The target was an SRPBCC family protein from Actinomycetota.

Target sequence: MTSVEISRTLVKSPPELWSELQGDRLTEAVDGRITESSEPERTLAWAGRGASGTVRLESSSWGTKVTLTAEIEEQVADVGLWERMRGMQPPPPRAPEVERRLEALLDELGQAHKQPFTRD

Starting nanobody: EVQLVESGGGLVQPGGSLTLSCAASGFTFSPSLMAWYRQAPGKKRELVAYILNVGLTKYMDSVKGRFTISRDNAKNSVYLQMNSLRAEDTAVYYCAKGRGGLLEIDAEGFNYWGQGTLVTVSS

The two are predicted to dock like this:
Amino acid sequence: MTSVEISRTLVKSPPELWSELQGDRLTEAVDGRITESSEPERTLAWAGRGASGTVRLESSSWGTKVTLTAEIEEQVADVGLWERMRGMQPPPPRAPEVERRLEALLDELGQAHKQPFTRD
Amino acid sequence: EVQLVESGGGLVQPGGSLTLSCAASGFTFSPSLMAWYRQAPGKKRELVAYILNVGLTKYMDSVKGRFTISRDNAKNSVYLQMNSLRAEDTAVYYCAKGRGGLLEIDAEGFNYWGQGTLVTVSS
Repeated sequence: MTSVEISRTLVKSPPELWSELQGDRLTEAVDGRITESSEPERTLAWAGRGASGTVRLESSSWGTKVTLTAEIEEQVADVGLWERMRGMQPPPPRAPEVERRLEALLDELGQAHKQPFTRD
Repeated sequence: EVQLVESGGGLVQPGGSLTLSCAASGFTFSPSLMAWYRQAPGKKRELVAYILNVGLTKYMDSVKGRFTISRDNAKNSVYLQMNSLRAEDTAVYYCAKGRGGLLEIDAEGFNYWGQGTLVTVSS
């Protein structure tokens, strides 16, 4: 079980960020569902395939600190088993991908206004 | 490429004033949050003030009422008016530009930094 914790301080109000977290953005980022929600405490819990975690919003003088946590079940196969299968490597760790998706979620939450970018 | 150049630093007596300027060059696709940071010798770089593209501002508590951040988007410039300067304001001041459209104020959220301009408030 690998733990990840990341945070950003975003220039958006807690109610604004709370509203954005109620959509599909969180569940798509974690490939899962919201399992607990407390608006007064500004916390969410989620569960997905082989991972679970939380979102917490805290007011600060500069903005809102958004903290994401995840507990990831690594599928680290028995090294002896992999070696006996001759040349098979263990599956890559899942934690870096989960962290990358959570960082992307923070980037999306941090966008000032949702307007389509002009594309080439 | 984006380049940020600070100017206006110097030696000033306590109670004095300085205006820092930050000129940006290059193309940006989206409006950016702009900030001033400072770093005193032996201390961590700290956020002094930020300004959103729409003009909304915030300040650290110790400079509120003395410092004013402003921007001129037509000139791609950001300013920091510093009044009633104190010895503890002595630092290298840095202009920083946020990633396009992103409203994040952690240092990692700024993708361009100026070289810094030294402000010395004599004691």

Every structure and binding outcome here came from prediction, not measurement.

We begin with L to F at position 103, in the binder's CDR3. The leucine lay against target V11 and A112, and its backbone hydrogen-bonded to those of target V11 and G110. The substitution was predicted to reduce affinity, so the starting nanobody remained our reference, the best design so far. Phenylalanine kept the same contacts, which left the loss unexplained, though its rigid ring may have fitted less well.

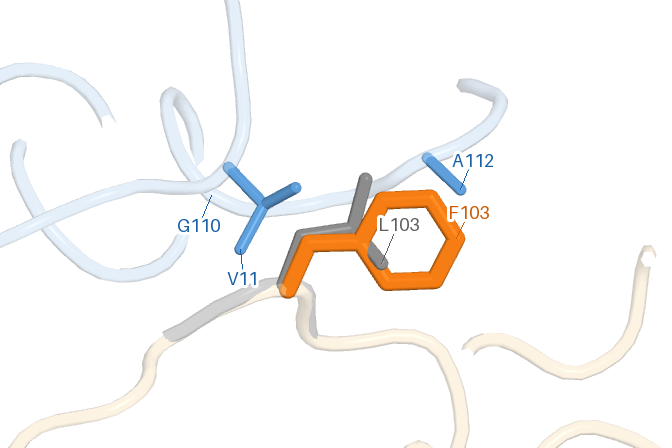
L to F at position 103, with the old side chain in gray, the new one in orange, and target V11, G110 and A112 in blue. Dashes in these pictures mark polar contacts in a single prediction; a bond that most other predictions lack is treated as absent in the text.

The next design combined S to R at position 30, Y to L at position 50 and L to D at position 102. In CDR1, S30 had no lasting contact. In CDR2, Y50 rested on target V11 and W62 and hydrogen-bonded to the W62 backbone, while L102 in CDR3 touched target D107 and G110. As a result of these edits, much predicted affinity was lost. The binder could not be placed reliably. Losing the tyrosine or putting an acid near target D107 could have hurt, but neither was tested alone.

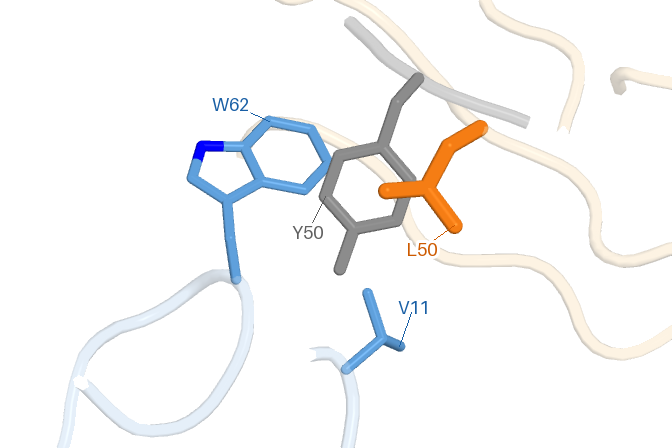
Y to L at position 50, with target V11 and W62.

Then came D to Q at position 106, in CDR3. The aspartate sat against target R8 and T9 and hydrogen-bonded to the T9 backbone. This variant was predicted to be strongly affinity-lowering. No dependable binding mode emerged. Perhaps a short, negative side chain suited the space beside the positive target R8.

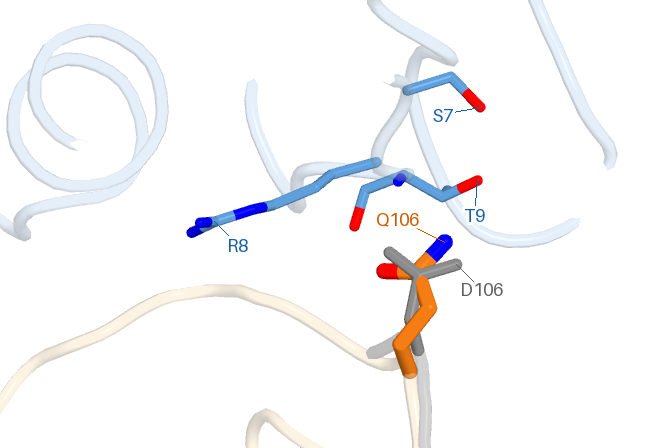
D to Q at position 106, with target S7, R8 and T9.

Now consider L to G at position 102, where the leucine leaned on target D107 and G110. Computed binding went up, and this design became the reference. Glycine only grazed target G110 and Q111. Binder R99 lost its salt bridge to target D107, but binder E104 also escaped a like-charge approach to that residue. Added flexibility may have let the loop settle more comfortably.

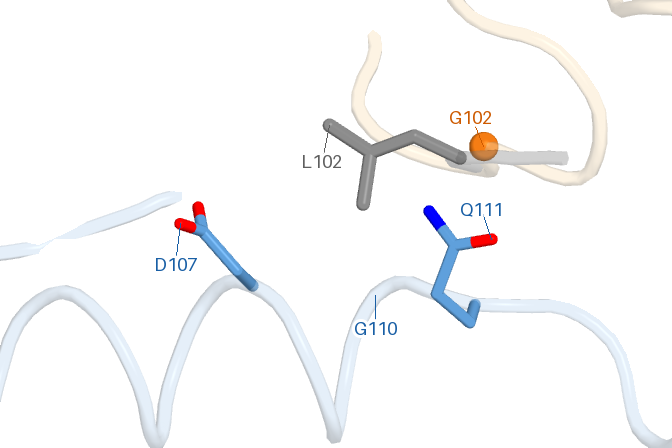
L to G at position 102, with target D107, G110 and Q111.

On that background came P to G at position 31 in CDR1, with L to I at position 56 and K to R at position 58 in CDR2. P31 brushed target Q115, L56 had no regular partner, and K58 lay on target W62 while hydrogen-bonding to the target S61 backbone. The substitutions were about neutral for predicted affinity and were not kept. Arginine reproduced the lysine's contacts, and neither G31 nor I56 steadily engaged the target, so little seemed to change.

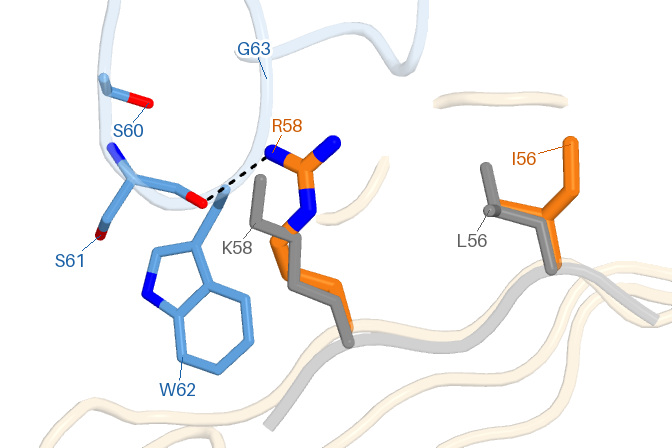
K to R at position 58 and L to I at position 56, with target S60, S61, W62 and G63.

Another design made the edit L to Y at position 103. Alongside its backbone bonds, the leucine now touched target V11, K12, Q111 and A112. As a result of the edit, modelled affinity fell sharply. There was no trustworthy placement to inspect, but together with phenylalanine, this suggested that the site accommodated aromatic rings poorly.

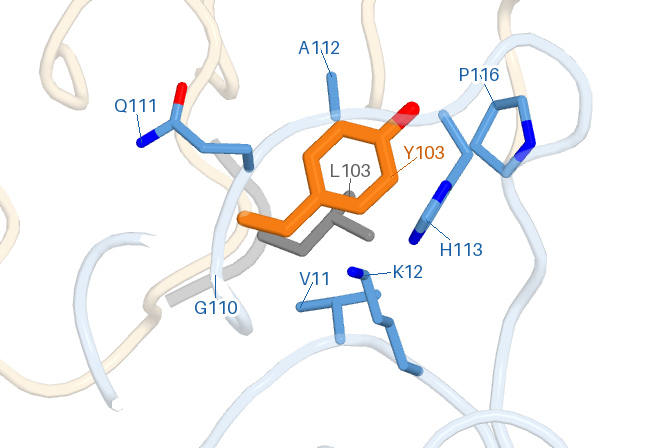
L to Y at position 103, with target residues including V11, K12, Q111 and A112.

Next was I to S at position 105, in CDR3. The isoleucine paired its backbone with target T9 and nestled against target T9, V11 and W62. The variant was computed to be strongly affinity-lowering. Serine made no lasting contact, and the binder shifted. Its L33 reached target V11, and its R99 regained target D107 while nearing the like-charged R8, but hydrogen bonds from binder Y50, G101 and L103 were lost. A nonpolar side chain here probably helped hold the loop in register.

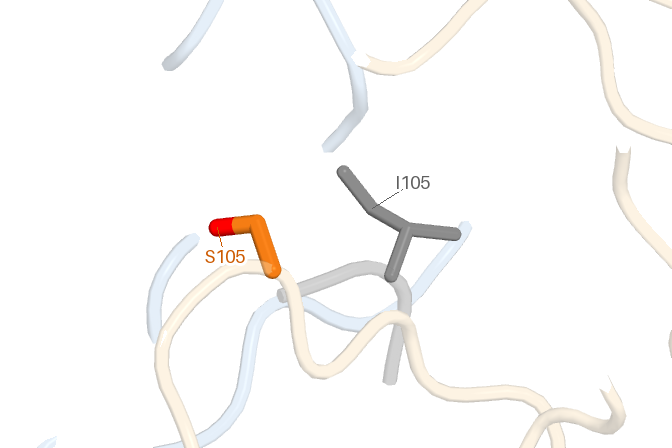
I to S at position 105, with the old binder overlaid on the new.

The following design joined K to R at position 58, E to I at position 104 and I to V at position 105. K58 contacted target S61 and W62, E104 lay against target R8 and L10 with a salt bridge to R8, and I105 touched target T9, V11 and W62. Predicted binding rose, and all three edits entered the reference.

R58 added a hydrogen bond to the target W62 backbone. I104 gave up the salt bridge but touched target R8, L10 and G110, V105 retained only its contacts with target T9, and binder E108 came against target R8. Better nonpolar packing at position 104 was a plausible reason, although no edit could be credited individually.

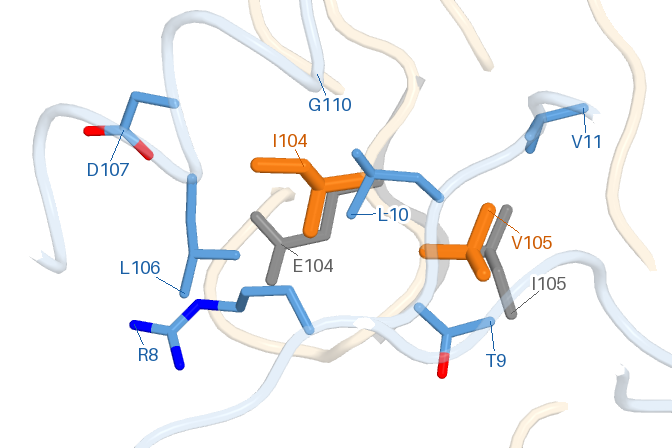
E to I at position 104 and I to V at position 105, with target residues including R8, T9, L10 and G110.

Then came Y to H at position 50, I to N at position 104 and D to Y at position 106. Y50 engaged target V11 and W62, I104 covered target R8, L10 and G110, and D106 met target R8 and T9. These substitutions greatly reduced predicted affinity. The complex could not be modelled with confidence. Greater polarity at positions 50 and 104, or bulk at 106, might have been responsible.

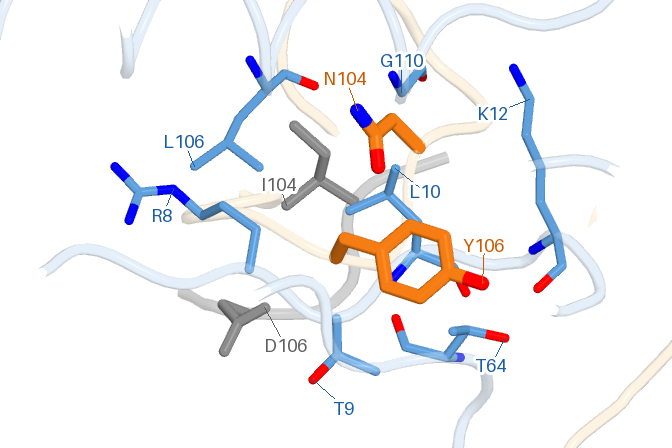
I to N at position 104 and D to Y at position 106, overlaid on the reference, with target residues including R8, T9 and L10.

Take D to W at position 106 on its own, replacing the aspartate that bonded to the target T9 backbone beside R8. As a result, a large share of computed affinity was lost. The binder's placement was uncertain. As with glutamine, the loss of a compact acid may have mattered.

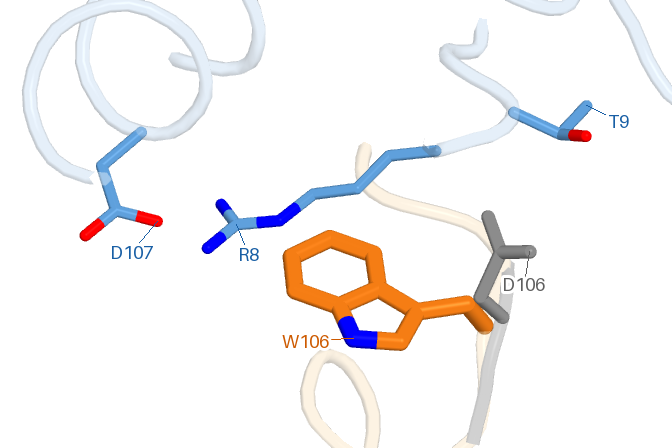
D to W at position 106, with target R8, T9 and D107.

The next edit was I to P at position 104, where isoleucine rested on target R8, L10 and G110. The variant was predicted to be severely affinity-lowering. No reliable arrangement was found. Proline restricts the backbone, and it may have distorted the stretch where binder L103 and V105 hydrogen-bonded to the target.

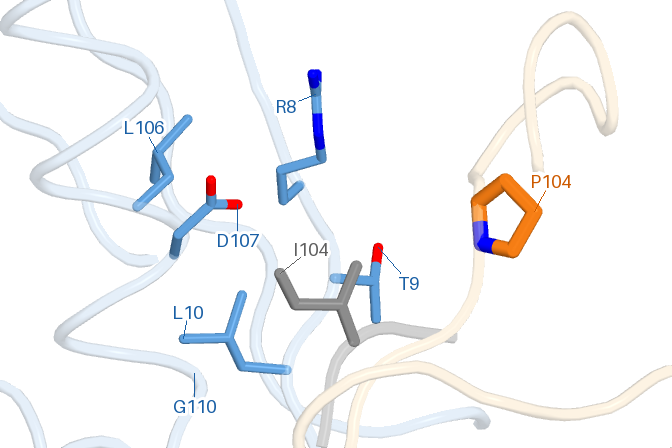
I to P at position 104, overlaid on the reference, with target residues including R8, L10 and G110.

Then we had L to I at position 103, with the leucine lying against target V11, K12 and A112. Modelled binding was about flat against the reference, and leucine stayed. Isoleucine preserved the backbone bonds and spread onto target G110 and Q111 as well. A similarly sized aliphatic group seemed acceptable, though the extra contacts brought no clear benefit.

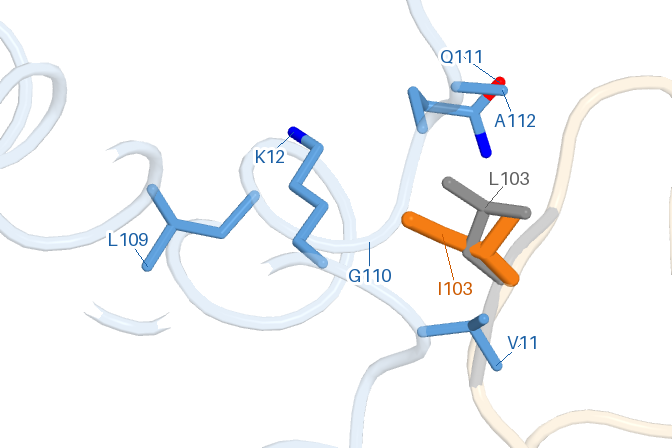
L to I at position 103, with target residues including V11, K12, G110, Q111 and A112.

Consider D to E at position 106, which lengthened the acid lying against target R8 and T9. The substitution reduced predicted affinity by a large margin. Yet glutamate kept the old contacts and added a hydrogen bond to target T9. Binder E108 gained a salt bridge to target R8, while binder I104 lost touch with target G110. These contacts did not readily explain so large a drop. Charge alone was apparently insufficient, and the extra length may have disturbed the loop.

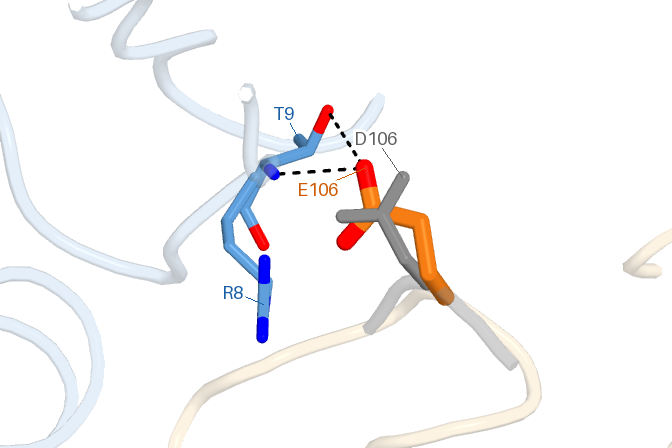
D to E at position 106, with target R8 and T9.

Over in CDR2, the edit L to T at position 52 replaced a leucine that touched target V11. As a result, predicted affinity was neither clearly gained nor lost, and the reference stood. Threonine only skimmed V11, suggesting that this contact contributed little.

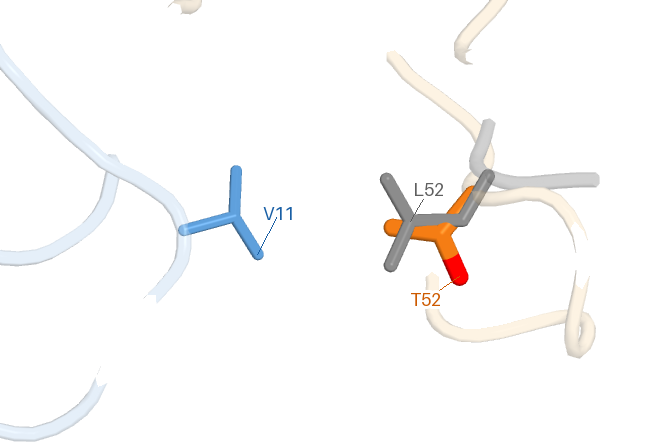
L to T at position 52, with target V11.

Back in CDR3 came E to P at position 108, where glutamate lay against target R8. This variant was computed to be affinity-enhancing and became the reference. Proline touched the same residue, so the contacts offered no explanation. It may have stiffened the loop in a shape suited to the target.

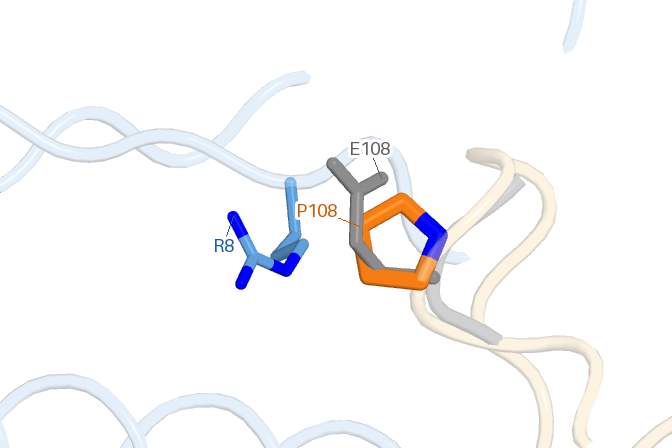
E to P at position 108, with target R8.

Beside it, the edit A to E at position 107 replaced a binder alanine with no persistent target contact. Predicted binding stayed about level with the reference, and alanine was retained. Glutamate found no steady partner either, which probably explained the indifference.

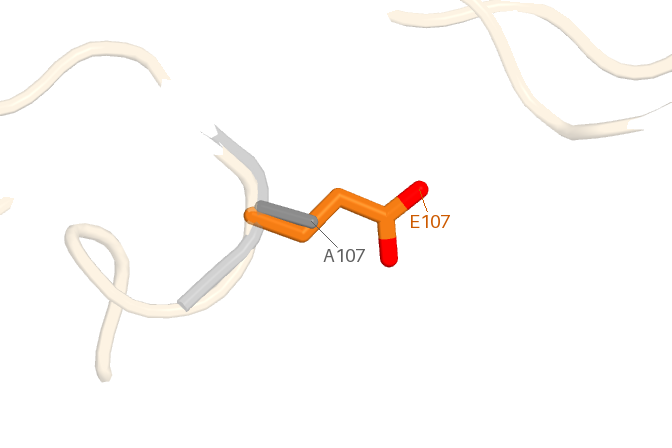
A to E at binder position 107, with no target residue near enough to show.

The best design overall therefore carried K to R at position 58, L to G at position 102, E to I at position 104, I to V at position 105 and E to P at position 108. It was predicted to bind far better than the start, with a confidently modelled interface.

Final nanobody: EVQLVESGGGLVQPGGSLTLSCAASGFTFSPSLMAWYRQAPGKKRELVAYILNVGLTRYMDSVKGRFTISRDNAKNSVYLQMNSLRAEDTAVYYCAKGRGGGLIVDAPGFNYWGQGTLVTVSS

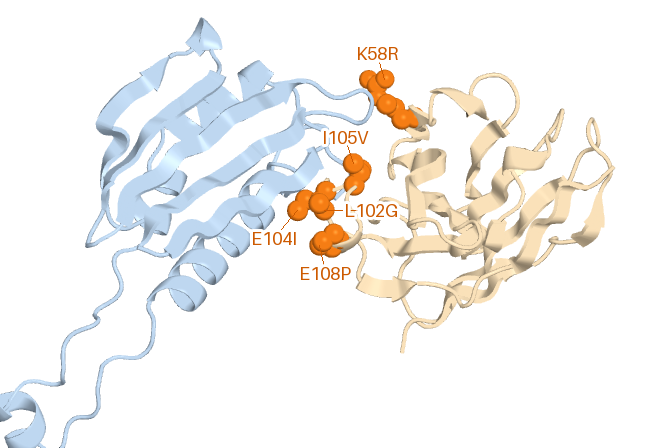
The whole final complex, with the target in pale blue, the binder in pale orange and side chains that differ from the start as orange spheres.

So what did this target want? The predictions favored a CDR3 that paired backbone to backbone with it: binder G101 with target A112, binder L103 with target V11 and G110, and binder V105 with target T9. Along that binder stretch, they favored glycine at 102, leucine or isoleucine at 103, isoleucine or valine at 105, aspartate at 106 and proline at 108. Isoleucine at 104 belonged to the preferred design, though its support came from a combined edit.

A second patch surrounded target W62, using binder Y50, arginine or lysine at 58, and framework L47 and M60. The framework pair was never varied, and Y50 was changed only alongside other edits. Binder positions 52 and 107 tolerated the replacements tried.

The predictions disfavored aromatic rings at binder position 103, proline at 104, serine at 105 and every larger replacement tried at 106, even one that kept the charge. Above all, they favored preserving the backbone pairing, with aliphatic side chains along it and a short acid beside target R8 and T9.